# Reshaping a minibinder against a bacterial GCN5-like N-acetyltransferase

A tryptophan in a loop lends its broad indole ring to the binding site on this bacterial GCN5-like N-acetyltransferase. Around it lie phenylalanines, acidic side chains and the enzyme's C-terminal tail. All structures and outcomes here were predicted by computer, and none was checked experimentally.

Target sequence: MPDMLVKLYDLPDNGALLERLRGEGITVKRAMTGDKQAIVDFVGHHFTDSWRNECETAFSPLPVHCYIAVKEGSVIGFACHDVVMKNFFGPTGVLDDYRGLGIGKALLLECLSAMRQNGYGYAIIGWVEDALPFYEKCVGAIAIPDSFPGVFRDMIKLG

Starting binder sequence: DEVVEKIREVIESGDVKNQEEVASLAFKLARRIKRNPDPSDEELLKKLLKVILENDPEFFHLVKRRLHRKLGPEVLKYFEEVQ

Modelled complex:
């Protein structure tokens, strides 16, 4: 599974999707600093401690590098940018019960739009496992040849 | 079951040169085990990891890091069991 490149100048509009989700009671928004612990705990509980740690770093900069999907006051999905490395999208996840509604695409586009506004021309989606077709379809992402193990080869060895 | 068949082919051949494909197979099986533990799948995963270790120890370490990040610390026991 390669890393993938996104052309930020070709992003589709997210407006209609966000409006449809709002009609279903789902708000996609940038996380506020005051919600840090609730969001970080959500990620650790429903996903992994590695993603919890990465998500936590999203709350150090201002504006916060984390977007969330919320329904009835509860977090049901999240996405981060510029936390794994500069210029990277991820981690991201949506609760299984809420998959298939376009929430993952909405979170992706909000993060990528924020990265474009921050001055990036391109973004990287790292360590894409089974989701390569999703990123190709949603944002026209292109597989980077020879990107495994890529930049992740320098991670420390676990004991 | 295409994942299982491909893993068996890697185990039989000992060919781990296609690192991206081999890492993907290890991930898919480990994720299946996490969702629905099964002794047959666990044994197959350990056999794959042992073949990786025997043929490319640097690659074994990379697979360990990849699976740990995506699946959490519980997956590490399979790496320890083949070392």
């Amino acid at each position: 599974m390669p890393d993938m490149l996104v052309k930020l100048y070709d992003l589709p509009d997210n407006g209609a999707l966000l409006e449809r989700l709002r009609g279903e009671g789902i708000t996609v928004k940038r996380a506020m600093t005051g919600d840090k612990q609730a969001i970080v705990d959500f990620v650790g509980h429903h996903f992994t401690d590695s993603w919890r740690n990465e998500c936590e770093t999203a709350f150090s900069p201002l504006p916060v590098h984390c977007y969330i999907a919320v329904k009835e006051g509860s977090v049901i999905g999240f996405a981060c940018h510029d936390v794994v490395m500069k210029n990277f999208f991820g981690p991201t996840g949506v609760l299984d019960d809420y998959r298939g509604l376009g929430i993952g695409k909405a979170l992706l586009l909000e993060c990528l739009s924020a990265m474009r506004q921050n001055g990036y021309g391109y973004a990287i989606i790292g360590w894409v496992e089974d989701a390569l077709p999703f990123y190709e379809k949603c944002v026209g992402a292109i597989a980077i040849p020879d990107s495994f193990p890529g930049v992740f080869r320098d991670m420390i060895k676990l004991g | 079951d295409e994942v299982v068949e491909k893993i068996r082919e890697v185990i039989e051949s000992g060919d781990v040169k296609n690192q991206e494909e081999v890492a993907s197979l290890a991930f898919k099986l480990a994720r299946r085990i996490k969702r629905n533990p099964d002794p047959s799948d666990e044994e197959l995963l350990k056999k794959l990891l042992k073949v990786i270790l025997e043929n490319d120890p640097e690659f074994f370490h990379l697979v360990k890091r990849r699976l740990h990040r995506k699946l959490g610390p519980e997956v590490l026991k399979y790496f320890e069991e083949v070392q």

The 83-residue binder faced the target with helices 2 and 4. Each trial mutated the best binder so far, called the reference, and was compared with it.

## Trial 1: P to S at position 73

Binder P73, in helix 5, had no lasting contact with the target. Serine was predicted to be advantageous and entered the reference. It hydrogen-bonded to target D49 through both side chain and backbone, probably because it supplies the hydroxyl and amide hydrogen that proline lacks.

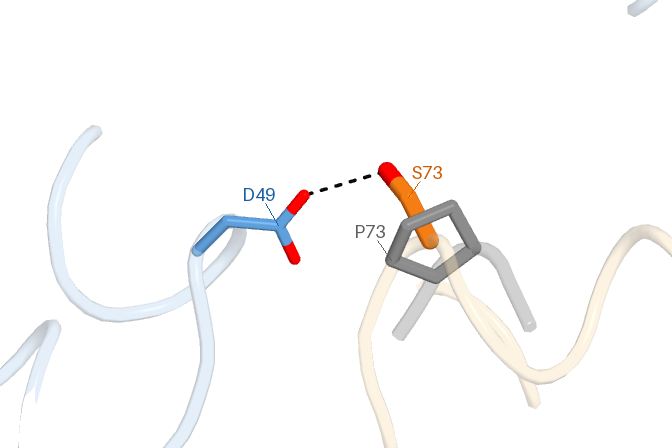
P (gray) to S (orange) at position 73, beside target D49 (blue). Throughout, dashed lines are the polar contacts of just the one model drawn; the text counts only contacts that most of the models share.

## Trial 2: H to K at position 61, R to K at 69

In helix 4, H61 touched target K157, while R69 contacted target W51 and W127 and formed a salt bridge with E54. The modelled interface deteriorated. K69 kept the bridge but lost W51, and K61 put a positive charge near K157. Either could explain the decline.

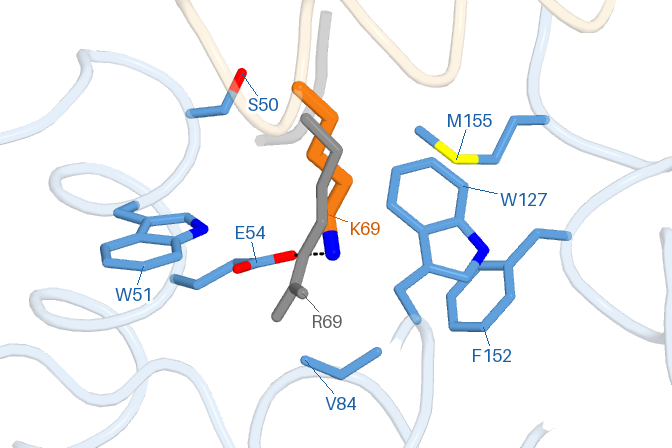
R to K at position 69, with target W51, E54 and W127.

## Trial 3: E to L at position 20, R to N at 69

E20, in helix 2, hydrogen-bonded to the backbone of target M1, and R69 paired with target E54. This variant was predicted to bind worse. L20 rested against target M1 and F148, and N69 touched target T48 and W127, apparently too little to replace the lost polar bonds.

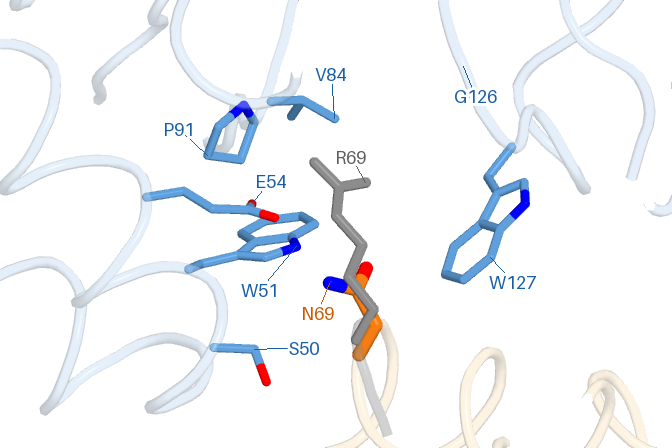
R to N at position 69, with target W51, E54 and W127.

## Trial 4: K to T at position 34, R to V at 65

K34, in helix 2, grazed target F47 and T48. R65, in helix 4, lay against target M155 and L158 and bonded to the I156 backbone. The pair came out behind in the prediction. T34 made no persistent contact, while V65 touched target W127 and M155. Valine's side chain cannot hydrogen-bond, which probably loosened the hold on the tail.

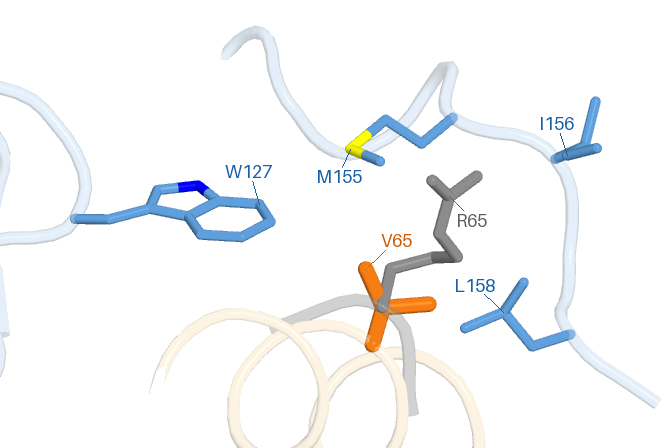
R to V at position 65, with target W127, M155 and I156.

## Trial 5: F to Q at position 59

F59, in helix 4, leaned on target F148. Glutamine was predicted to be tolerated, with no clear gain, so the reference stood. Q59 lost the contact, suggesting that it contributed little.

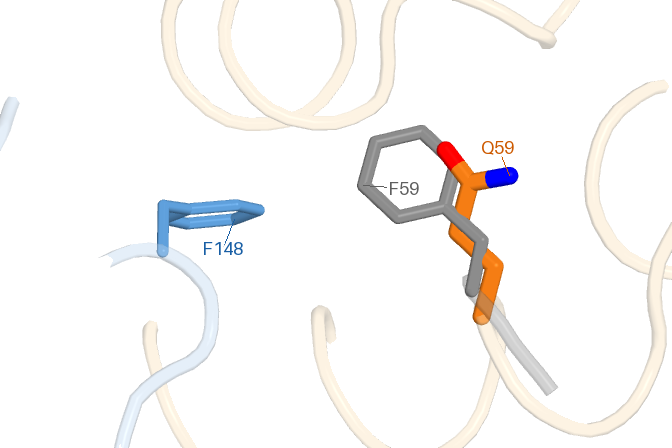
F to Q at position 59, with target F148.

## Trial 6: K to Q at position 64, R to W at 65

K64 and R65 bonded to the target backbone at L158 and I156, respectively. Their replacement was predicted to weaken binding. Q64 still touched target L158, and W65 met target W127, F152 and M155, but the added packing seemingly could not repay the lost hydrogen bonds.

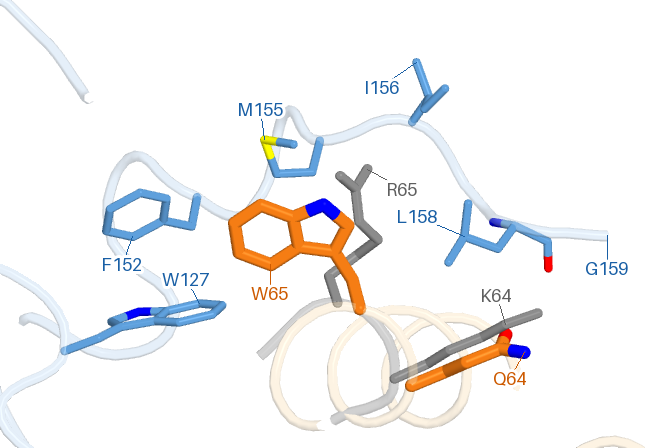
K to Q at position 64 and R to W at 65, with target W127, F152 and L158.

## Trial 7: K to Q at position 64, H to Y at 68

K64 bonded to target L158, which H68, also in helix 4, touched while bonding to target S50. The modelled interface improved, and both mutations were kept. Q64 retained packing on L158, while Y68 lay against S50 and L158 and preserved a backbone bond to S50. The larger ring may have fitted more snugly, though it was not tested alone.

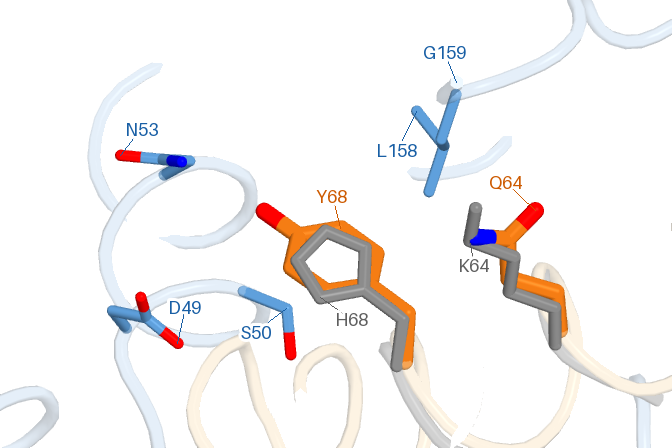
K to Q at position 64 and H to Y at 68, with target S50 and L158.

## Trial 8: L to N at position 62, R to S at 66

In helix 4, L62 touched target P149 and R153, while R66 contacted target M1, W127 and F148 and paired with E129. The variant came out ahead in the prediction and became the reference. N62 met target F148 and P149, and S66 touched only W127. Despite the lost salt bridge, removing bulk may have let neighbors settle: binder F27 gained target W127, and binder R65 gained target R153.

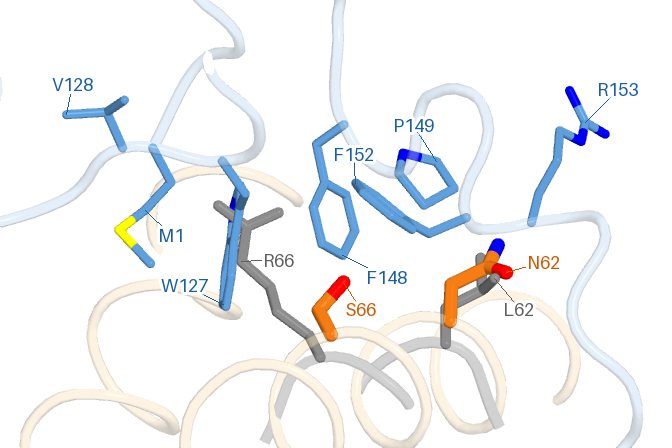
L to N at position 62 and R to S at 66, with target W127, F148 and P149.

## Trial 9: E to L at position 20, R to T at 31, R to H at 69

E20 touched target F148, while R31, in helix 2, and R69 formed salt bridges with target D130 and E54. Predicted binding worsened. L20 added target P2, T31 lost contact, and H69 hydrogen-bonded to E54. Giving up the charge pairs was a plausible cause.

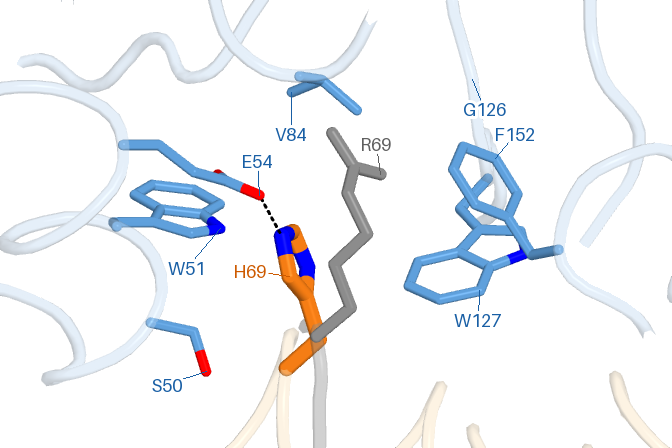
R to H at position 69, with target W51, E54 and W127.

## Trial 10: E to S at position 20, D to L at 41, L to F at 48

E20 rested on target F148, whereas D41 and L48, in helix 3, had no regular target partners. Together the mutations were predicted to be damaging. S20 bonded to the backbone of target M1, and L41 and F48 stayed off the interface. Binder F27 and L67 lost target W127, hinting at an indirect effect.

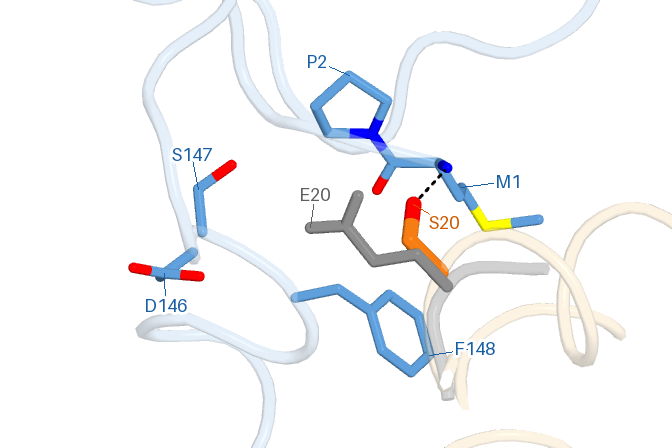
E to S at position 20, with target M1 and F148.

## Trial 11: Y to R at position 68, K to M at 70, E to R at 80

Y68 touched target S50, M155 and L158, and K70 bonded to the target backbone at G126 and W127. E80, in helix 5, had no stable partner. The combination was predicted to strengthen binding and was carried forward. R68 and R80 bonded to the backbones of target I156 and G159, while M70 lay against W127. The arginines may have secured the tail while methionine suited the indole, but their contributions were not separated.

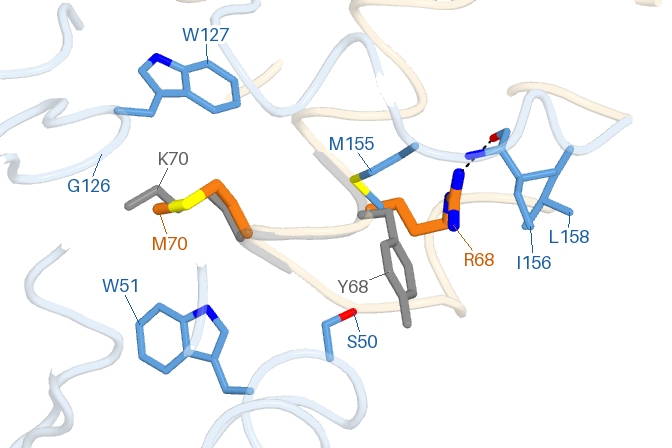
Y to R at position 68 and K to M at 70, with target W127, I156 and L158.

## Trial 12: E to Q at position 20, H to Y at 61

E20 bonded to the backbones of target D146 and S147, close to the negative charge of D146, and H61 touched target K157. The prediction was essentially unchanged, and neither mutation was kept. Q20 retained D146, and Y61 retained K157. Relief of repulsion may have offset losing the S147 bond.

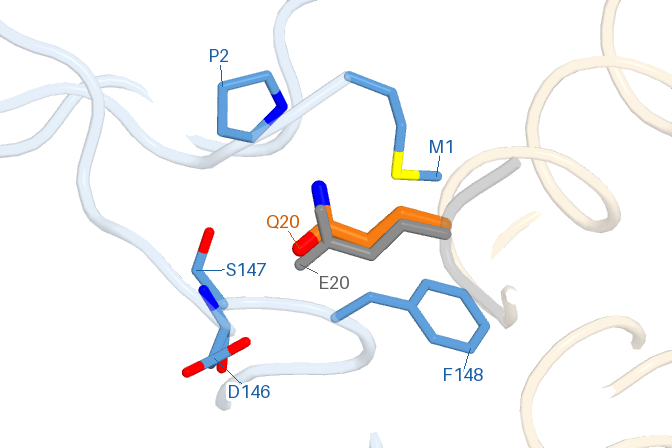
E to Q at position 20, with target D146 and S147.

## Trial 13: F to W at position 59, S to I at 66, R to L at 69

F59 touched target F148, S66 touched target W127, and R69 paired with target E54. The modelled interface deteriorated sharply. All the replacements found nonpolar partners, but L69 could not form the salt bridge. That loss, perhaps with crowding by W59 and I66 around F148, probably outweighed the new packing.

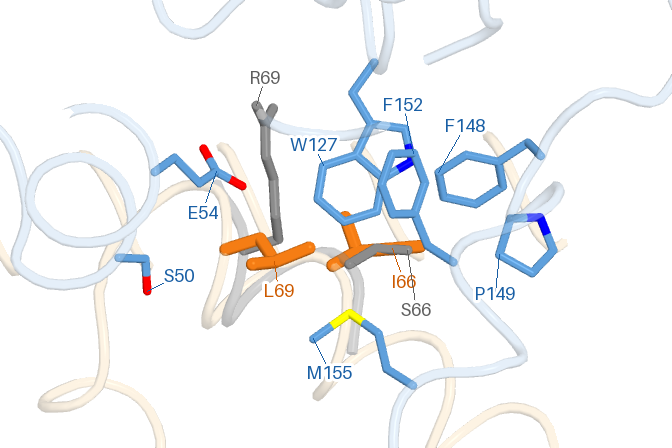
S to I at position 66 and R to L at 69, with target E54, W127 and F148.

## Trial 14: N to V at position 62, R to K at 65

N62 touched target F148 and P149, while R65 lay along target F152, R153 and M155. This variant was predicted to bind far worse. V62 kept the same partners, and K65 kept bonds to the R153 and M155 backbones but lost packing on F152 and R153. Arginine's flat guanidinium group may have mattered, although the contacts do not fully explain so large a drop.

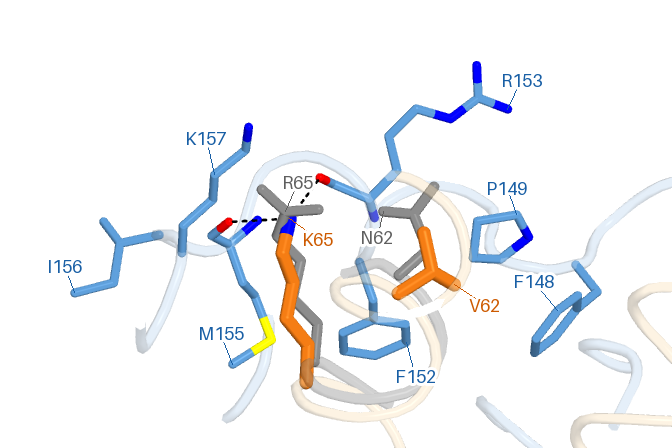
N to V at position 62 and R to K at 65, with target F148, F152 and R153.

## Trial 15: A to V at position 23, R to H at 65

A23, in helix 2, touched target F148, and R65 bonded to the backbones of target R153 and M155. The design fell behind in the prediction. V23 kept F148, while H65 bonded to target I156 and lost F152 and R153, possibly for lack of reach.

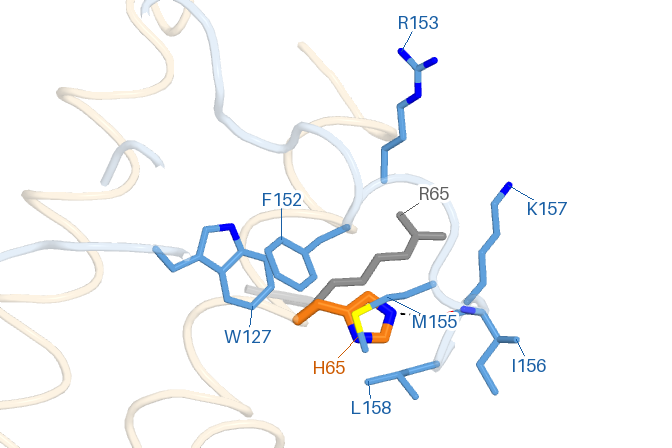
R to H at position 65, with target F152, R153 and I156.

## What the target wants from a binder

The best design came from trial 11. It combined the mutations of trials 1, 7, 8 and 11 and was predicted to bind far better than the start, with a confidently modelled interface.

Final binder sequence: DEVVEKIREVIESGDVKNQEEVASLAFKLARRIKRNPDPSDEELLKKLLKVILENDPEFFHNVQRSLRRMLGSEVLKYFREVQ

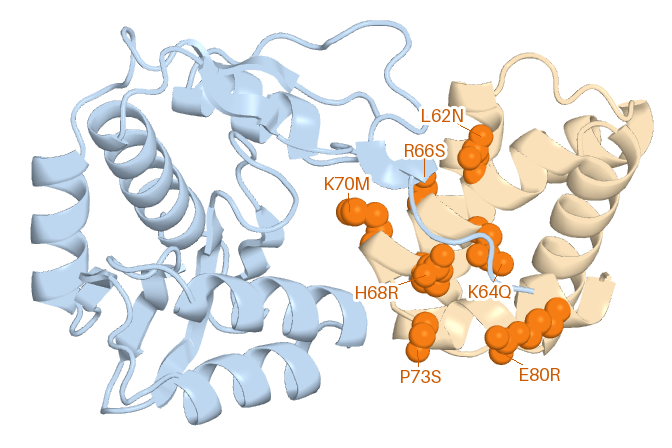
The final complex, with the target pale blue, the binder pale orange and side chains differing from the start as orange spheres.

The predictions favored arginine at binder position 65, along the target's tail, and at 69, opposite target E54. Every design replacing either fared worse, even with lysine, although each carried other mutations too. Serine at 73, bonding to target D49, was the only gain traced to a single mutation.

In combination, the predictions also favored compact polar residues at binder positions 62 and 66, methionine at 70 against target W127, and glutamine at 64 with arginines at 68 and 80 to engage the tail's backbone. Positions 20, 59 and 61 allowed some variation. The main exchange to avoid was giving up the polar bonds of binder R65 or R69 for hydrophobic packing alone.